# Reading a nanobody interface on chorismate mutase

The nanobody studied here covers a surface of chorismate mutase from a Thermoleophilia bacterium that is built from two loops, the end of a strand and a short helical stretch. Exposed hydrophobic side chains lie there among charged residues and accessible backbone groups.

Target sequence: MSSGQGIKCRGVRGATVASANTSEAIRAAVTELVQALVEANGIDSDDVASAFFTTTPDLDAAFPAEGVRHMGWEYVPLLGAVELAKPGSLTSVIRVLLHWNTELGPREIQHKYLRGTDVLRTPGPGDTPQ

Starting nanobody sequence: QVKLQESGGGLVQPGGSLRLSCASSVPVSSLFVMGWYRQAPGKQRELVAGILNDGSTRYADSVKGRFTISRDDAKNTVFLQMNSLTTEDTAVYYCNALEQLPKGAEEYWGQGTQVTVSS

Predicted complex (target, then binder):
């Protein structure tokens, strides 16, 4: 089915890794990731209802939201959290979930997984497992 | 510094097979994930297949059932077996690895190997 008419809130996902646990590396990784999402989807920050950032526990040198402060996102509600430390999982990971008001359907959303994190992508509805 | 070297590319007819190899300068068990990306002329680089250090695998929808990623820890090598090739598979194939270090994570790329499927 093609996307429906009208504006709906869509989830836009992304992930990347930080090269180091420093405020500079964390902010740079977040800026790069969010810019990739903005460019791929044509996102206007006025249409972003909220942005949630998570990090693995080893990334504690900065709040991830600091990476979007100078991108014109001053009115976007932002939340950061630490994700569960499942043993054996990749560390140094930053994830984002945007809630974006758009006319695009869920299959038209471009999720971005940078710096080798593509393998961390959770299959969405309709994806073939494995 | 991790060095990745691809081999096994070449010219093949539609319906044919190729096996790509990616040799790593460090134990592949020390790399969180290794994988293959490809870039066709005029297109963006895309993930083809990945294998995590726990042995689990991921595939792009366009290659599922035709391509198989595997690794040989003793040879420090990851393989991509490509079967039932079509002209749409023509691209430069790049090996990729994500290394996890205490200080942070680092991504590495090989130089690429050309795969050409010609009718």
């Amino acid at each position: 089915m093609s996307s429906g008419q009208g504006i709906k809130c869509r989830g836009v996902r992304g992930a990347t890794v930080a090269s180091a646990n420093t405020s500079e590396a964390i902010r740079a990784a977040v800026t790069e990731l969010v810019q990739a999402l903005v460019e791929a989807n044509g996102i206007d920050s006025d249409d972003v209802a909220s942005a949630f950032f998570t990090t693995t526990p080893d990334l504690d040198a900065a709040f991830p939201a600091e990476g979007v402060r100078h991108m014109g996102w001053e009115y976007v509600p932002l939340l950061g959290a630490v994700e569960l430390a499942k043993p054996g999982s990749l560390t140094s990971v930053i994830r984002v979930l945007l809630h974006w008001n758009t006319e695009l359907g869920p299959r038209e959303i471009q999720h971005k997984y940078l710096r080798g994190t593509d393998v961390l992508r959770t299959p969405g509805p309709g994806d073939t497992p494995q | 510094q991790v060095k990745l070297q691809e081999s096994g590319g070449g010219l093949v007819q539609p319906g044919g097979s190729l096996r790509l190899s990616c040799a790593s300068s460090v134990p592949v068990s020390s790399l969180f994930v290794m994988g293959w990306y490809r870039q066709a002329p005029g297109k963006q680089r895309e993930l083809v297949a990945g294998i995590l250090n726990d042995g689990s695998t991921r595939y792009a929808d366009s290659v599922k059932g035709r391509f198989t990623i595997s690794r040989d820890d003793a040879k420090n090598t990851v393989f991509l077996q490509m079967n039932s090739l079509t002209t749409e598979d023509t691209a430069v194939y790049y090996c990729n690895a994500l290394e996890q270090l205490p200080k942070g994570a680092e991504e590495y790329w090989g130089q690429g190997t050309q795969v050409t499927v010609s009718s």

All structures and outcomes below are computed predictions for the interface, not measurements. Residues are numbered sequentially along each chain, without an antibody numbering scheme.

At the start, the binder's CDR1 and CDR3 meet the target loop around L90, and CDR3 also reaches target V17, A18, N21, R115 and G116. CDR2 and the framework face target D118 and V119. Every replacement is made in the binder, and each variant is built on and compared with the best design so far.

## 1. What does F32L do?

F32, in CDR1, rests against target S89 and L90. Leucine keeps the position hydrophobic but removes the ring.

Result: Predicted affinity is lower, and the replacement is dropped. The variant has no reliably modelled position on the target. The broad, flat ring may cover this loop in a way that leucine cannot.

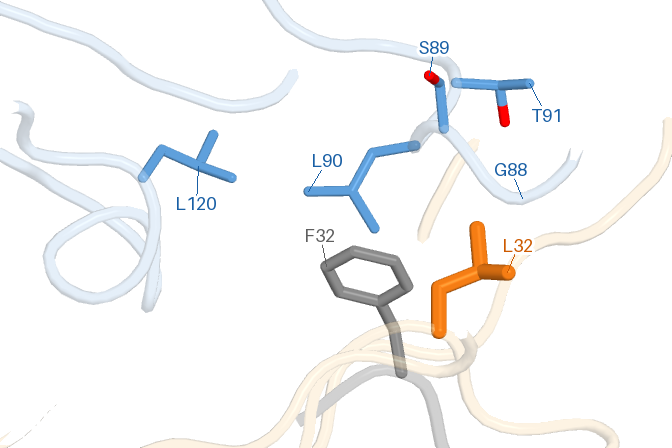
F32L beside target S89 and L90, with the old side chain gray, the new one orange and target residues blue. Here and below, any dashes link polar atoms that lie close in one sampled model; the text follows the consensus of the predictions, so the two can differ.

## 2. How does E107S fare?

E107, in CDR3, lies against target R115 and hydrogen-bonds to the backbone of G116. Serine is shorter and uncharged.

Result: The replacement is expected to enhance affinity greatly and is carried forward. S107 stays against R115 and now hydrogen-bonds to that residue's backbone. A small hydroxyl side chain probably fits this close approach better than glutamate, even though an acid might seem the natural partner for arginine.

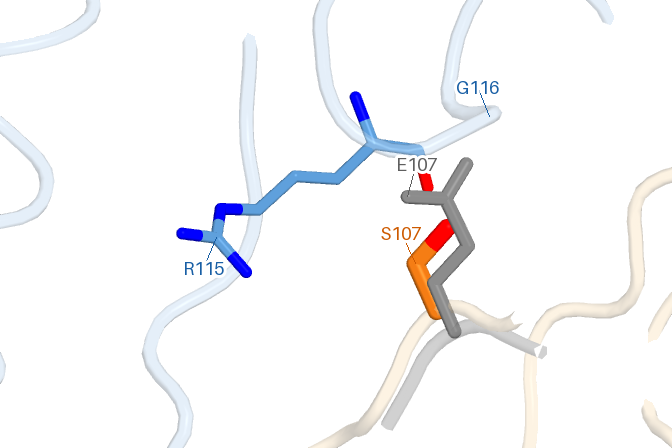
E107S with target R115 and G116.

## 3. What follows from Q100N?

Q100, in CDR3, contacts target L90 and hydrogen-bonds to the T91 backbone. Asparagine offers the same amide on a shorter chain.

Result: Predicted affinity is much lower, so Q100 stays. N100 keeps those contacts and adds hydrogen bonds to the target's S89 backbone and T91 side chain. Binder A105 gains contact with L90 but loses its backbone bond to target A18, while binder L98 leaves target V17. The shorter reach may pull CDR3 out of place, outweighing the local gains.

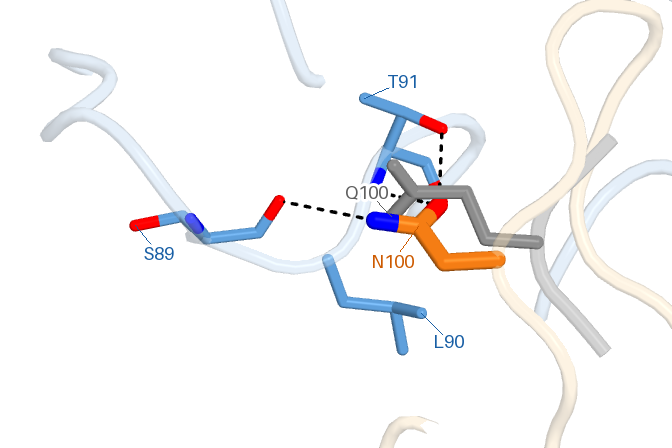
Q100N with target S89, L90 and T91.

## 4. What happens with F32D and E106P?

F32D puts an acid where the ring meets target S89 and L90. E106P stiffens CDR3 at a residue that only grazes target S19.

Result: The pair is predicted to be very harmful and is discarded. No dependable binding arrangement emerges. A charge against L90 is a plausible cause, as is proline's restricted backbone, but the two cannot be separated.

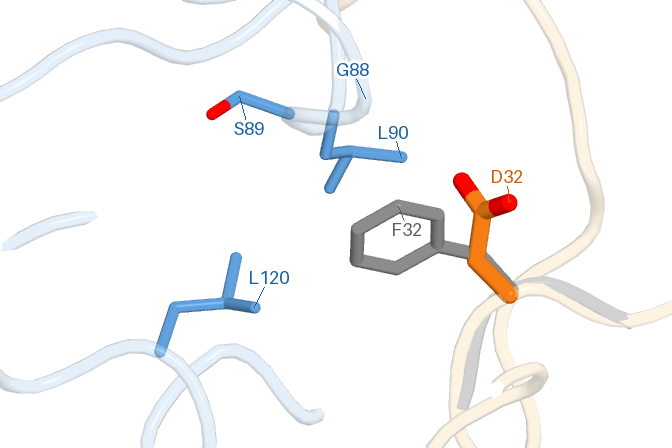
F32D laid onto the earlier design's pose, near target S89 and L90.

## 5. What do G50S and L98S do together?

G50, in CDR2, makes only faint contact with target V119. L98, in CDR3, sits against target V17 and L90. Both become serine.

Result: This combination is expected to reduce affinity sharply and is not kept. Its placement on the target is uncertain. Serine at 98 probably leaves hydrophobic surface uncovered, though the added side chain at 50 could also matter.

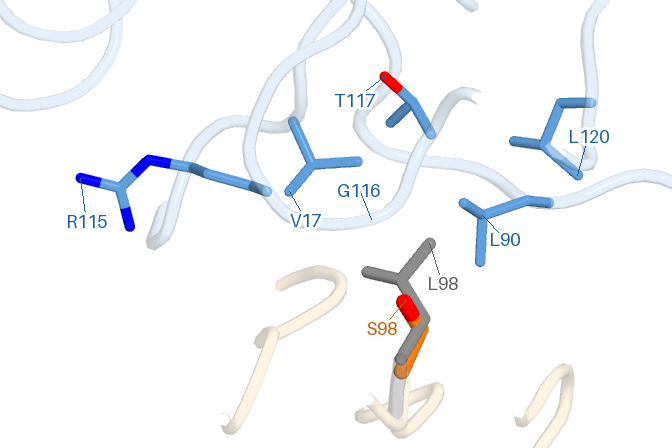
L98S laid onto the earlier design's pose, near target V17 and L90.

## 6. How do R58K and N96D fare?

R58, in CDR2, now only brushes target V119, and N96, in CDR3, brushes R115 and G116. The first replacement keeps a positive charge, and the second adds a negative one.

Result: Predicted affinity is lower, and neither is retained. K58 settles against V119 and hydrogen-bonds to the target backbone at V119 and R121, while D96 just grazes G116. Binder S107 loses its bond to the R115 backbone. That loss may outweigh the new bonds, although either replacement could be responsible.

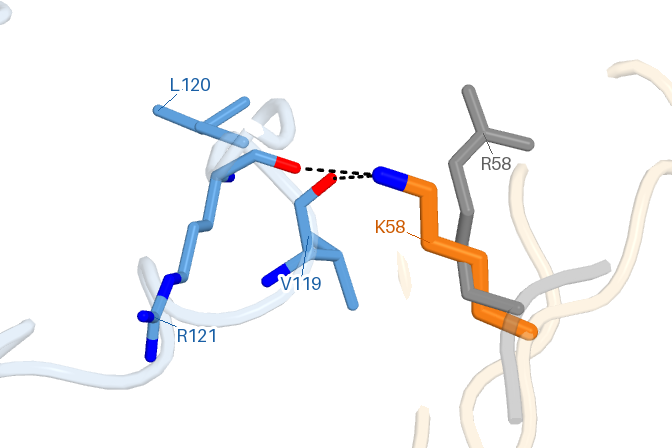
R58K with target V119, L120 and R121.

## 7. What comes of L98I and S107E?

L98I moves the branch point of the side chain touching target V17 and L90. S107E restores glutamate where serine bonds to the target's R115 backbone.

Result: Together they are predicted to be very harmful and are set aside. The complex cannot be modelled with confidence. Undoing the gain from variant 2 probably contributes, so isoleucine's own effect is unknown.

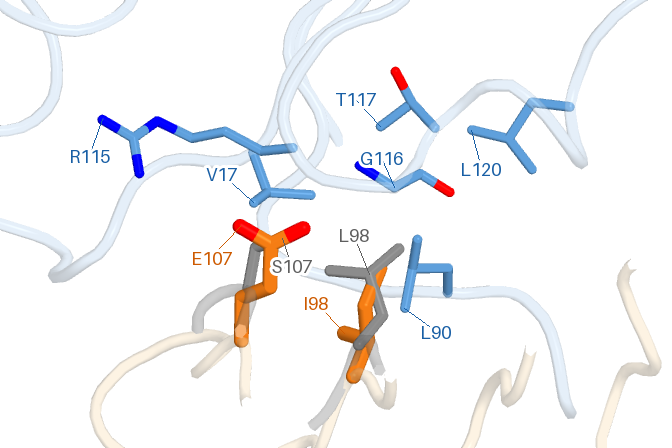
L98I and S107E with target V17, L90, R115 and G116.

## 8. What do L52Q and G104N do?

L52, in CDR2, lightly touches target V119. G104, in CDR3, skims target A18, S19, A20 and S92. Each receives an amide side chain.

Result: Predicted affinity falls a long way, and the pair is dropped. No clear docking position is found. Glycine may allow a turn or close approach that asparagine hinders, but L52Q could share the blame.

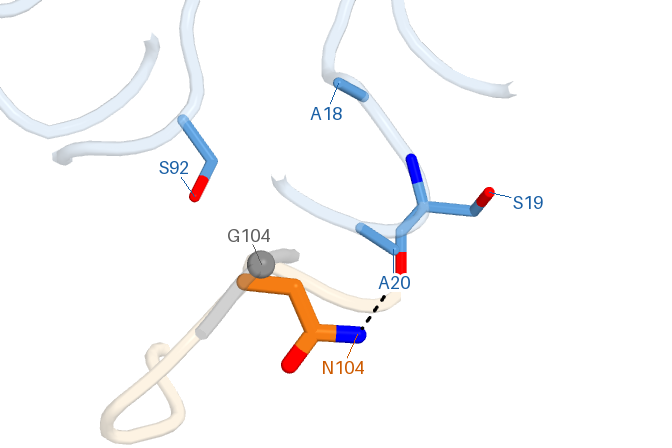
G104N with target A18, S19, A20 and S92.

## 9. What is the effect of L98Y?

This replacement puts a large ring with a hydroxyl group where L98 meets target V17 and L90.

Result: L98Y is expected to reduce affinity greatly, so leucine remains. The modelled placement becomes unreliable. Since nothing else changes, the loss belongs to position 98, which may need leucine's particular size and shape.

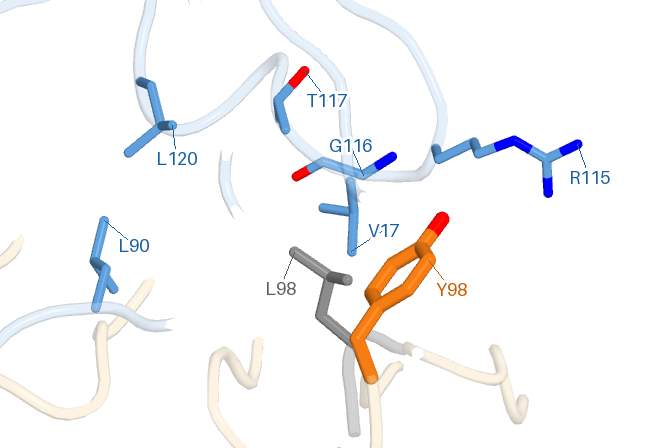
L98Y with target V17, L90 and R115 to T117.

## 10. What happens with V33P and K103Y?

V33, in CDR1, contacts target V119. K103, in CDR3, forms a backbone-to-backbone hydrogen bond with target N21. They become proline and tyrosine, respectively.

Result: Predicted affinity is far lower, and both are discarded. There is no trustworthy model of the contacts to explain why. Proline could distort CDR1, or tyrosine could disturb CDR3.

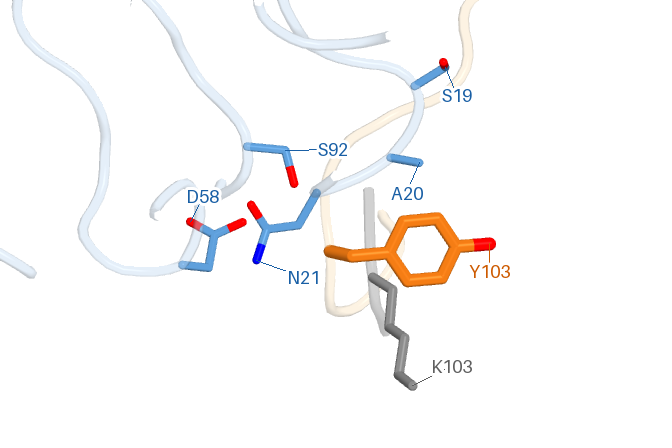
K103Y laid onto the earlier design's pose, near target A20 and N21.

## 11. How does G104D fare?

Aspartate adds both bulk and charge where G104 passes target A18 to A20 and S92.

Result: The replacement is predicted to be very harmful, and glycine stays. The binder again lacks a convincing position. Taken with variant 8, this suggests that the loop has little room for a side chain here, or needs a backbone shape that glycine adopts easily.

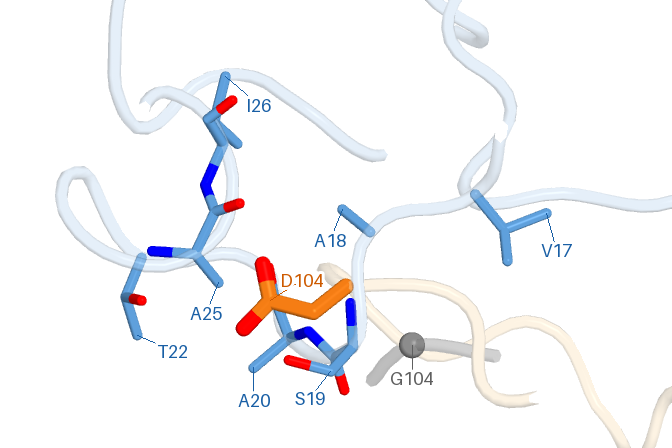
G104D laid onto the earlier design's pose, near target A18, S19 and A20.

## 12. What follows from L98M and S107G?

L98M sets a flexible, unbranched side chain where leucine meets target V17 and L90. S107G removes the side chain beside target R115, whose backbone serine hydrogen-bonds.

Result: The pair is expected to reduce affinity substantially and is left behind. The predicted complex is too uncertain to interpret. Losing either leucine's shape or serine's hydroxyl could account for this.

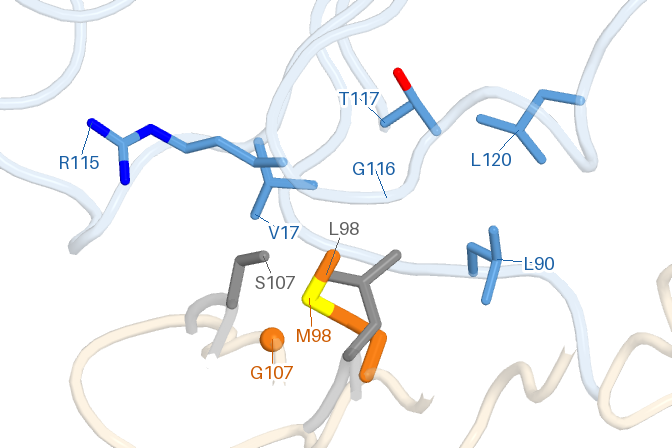
L98M and S107G with target V17, L90, R115 and G116.

## 13. What do F32L and Q100H do together?

F32 contacts target S89 and L90, while Q100 touches L90 and bonds to the T91 backbone. Both replacements therefore face the same target loop.

Result: Predicted affinity is much lower, and neither is kept. No secure arrangement is modelled. F32L was already unfavorable in an earlier background, and histidine may not reproduce glutamine's reach, though its share is not isolated.

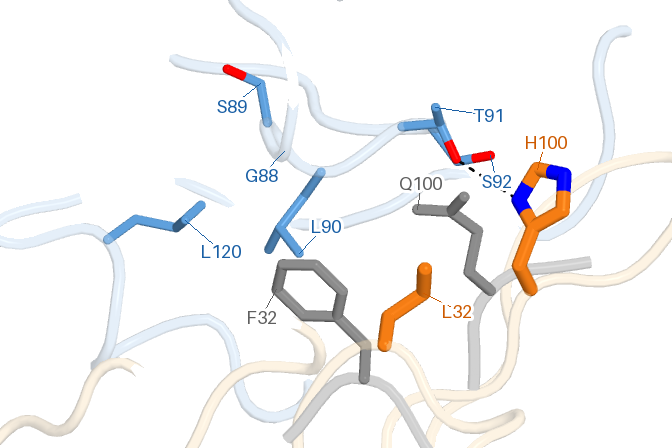
Q100H and F32L with target S89, L90 and T91.

## 14. What comes of N53I and A105V?

N53, in CDR2, has no consistent target contact. A105, in CDR3, touches target V17 and shares a backbone hydrogen bond with A18. Both replacements add hydrophobic surface.

Result: The pair is predicted to be helpful and is carried forward. V105 keeps alanine's contacts and also reaches target L90 and S92, while binder L98 loses contact with V17. I53 still has no consistent partner. Valine plausibly fills space between V17 and L90, but this variant alone cannot assign the credit.

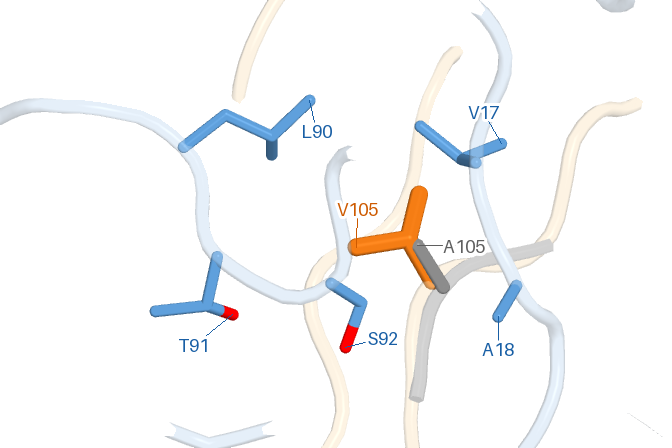
A105V with target V17, A18, L90 and S92.

## 15. How do V33A and P102K fare?

V33A trims the CDR1 side chain that rests on target V119. P102K replaces a CDR3 proline that makes no lasting target contact.

Result: Predicted affinity is higher, and both enter the best design so far. A33 only grazes V119, binder R58 also loses contact with it, and K102 finds no steady partner. The contacts do not explain the gain, which cannot be credited to either replacement alone.

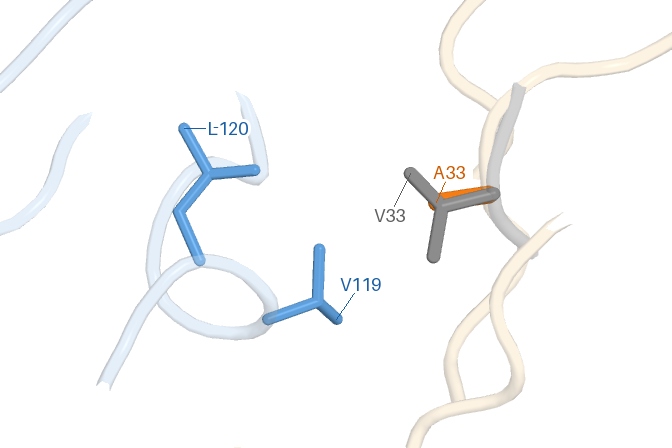
V33A with target V119 and L120.

## 16. What happens with F32G and L98F?

F32G removes the ring lying against target S89 and L90. L98F adds a ring at a position that now contacts target G116.

Result: These replacements are expected to reduce affinity greatly and are dropped. F98 spreads across target V17, L90 and R115 to T117, but G32 scarcely reaches L90, and binder Q100 no longer lies against target T91. The wider contact at 98 may bring crowding, or may simply fail to make up for the missing ring at 32.

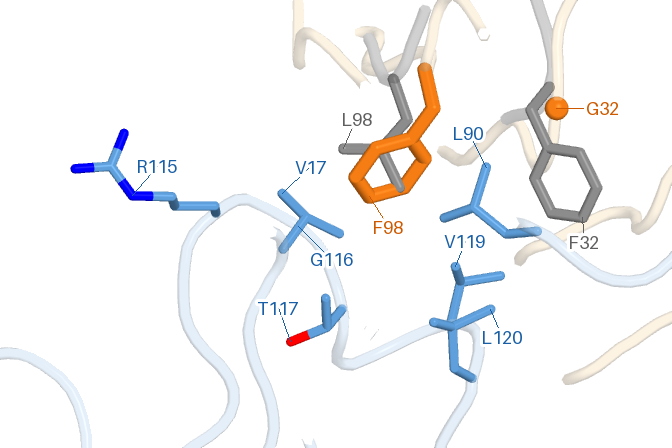
L98F and F32G with target V17, L90 and R115 to T117.

## 17. What does V105A do?

V105 touches target V17, L90 and S92 and shares a backbone bond with A18. This replacement restores alanine while leaving I53 in place.

Result: Predicted affinity is lower, so valine stays. A105 keeps V17 and A18 but loses L90 and S92, and binder Y37 no longer rests on target G116. New contacts from binder T57 and R58 to the target's tail, at D127 and T128, do not compensate. This isolates a benefit of valine, probably from its fuller hydrophobic fit.

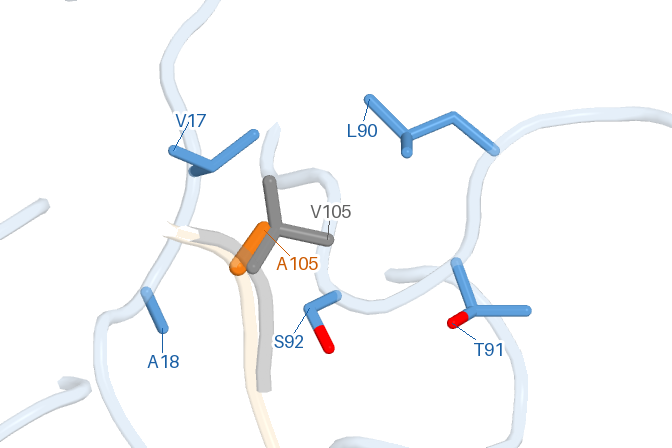
V105A with target V17, A18, L90 and S92.

## 18. What is the effect of L98M?

Methionine, this time as the only replacement, takes over from the leucine that contacts target G116.

Result: L98M is predicted to be very harmful and is not kept. M98 touches target L90 as well as G116, and binder L52, S56 and T57 reach the target's tail at T128 or Q130. However, binder Y37 no longer lies against G116. Leucine's compact, branched shape may seat this region better than a longer chain does.

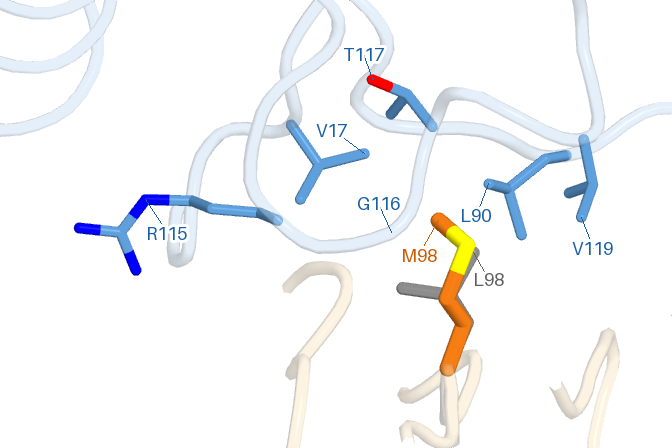
L98M with target L90 and G116.

## The final design

The best design overall is variant 15, which carries V33A, N53I, P102K, A105V and E107S. Its predicted affinity is far higher than that of the starting nanobody, and its interface is modelled with confidence.

Final nanobody sequence: QVKLQESGGGLVQPGGSLRLSCASSVPVSSLFAMGWYRQAPGKQRELVAGILIDGSTRYADSVKGRFTISRDDAKNTVFLQMNSLTTEDTAVYYCNALEQLKKGVESYWGQGTQVTVSS

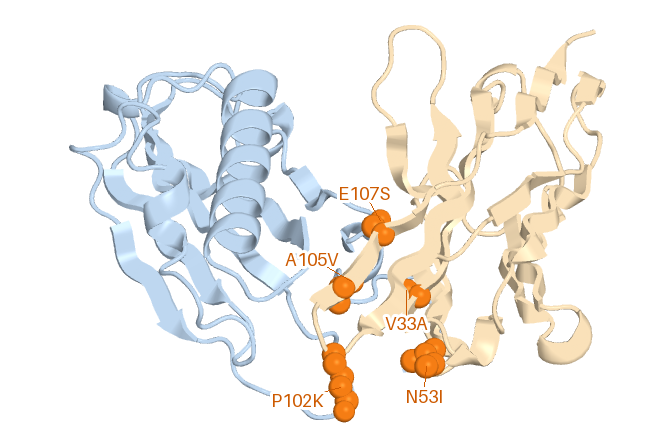
The final complex, with the target pale blue, the binder pale orange and side chains that differ from the start as orange spheres.

## What this target wants from a binder

The predictions favor close hydrophobic cover around target V17 and L90. Binder F32 supplies an aromatic ring against S89 and L90, and V105 supplies a small branched side chain between V17 and L90. Beside target G116, leucine is preferred at binder position 98: tyrosine and methionine each lower predicted affinity alone, and no paired replacement there helps.

They also favor polar groups of the right length to reach the target's backbone, namely binder Q100 for T91 and S107 for R115. The binder's own backbone pairs with target N21 through K103 and with A18 through V105, and glycine is favored between them at 104.

The remaining contacts are present in the final model but were not tested individually. Binder Y37 meets target G116 and D118, L47 covers D118 and V119, Q44 hydrogen-bonds to K112, and R58 bonds to the R121 backbone.

The predictions argue against removing the ring at 32, shortening the amide at 100, adding a side chain at 104, or placing glutamate at 107 just because an arginine is near. Extra contacts are not enough on their own: several variants gain some while losing others, and their predicted affinity falls.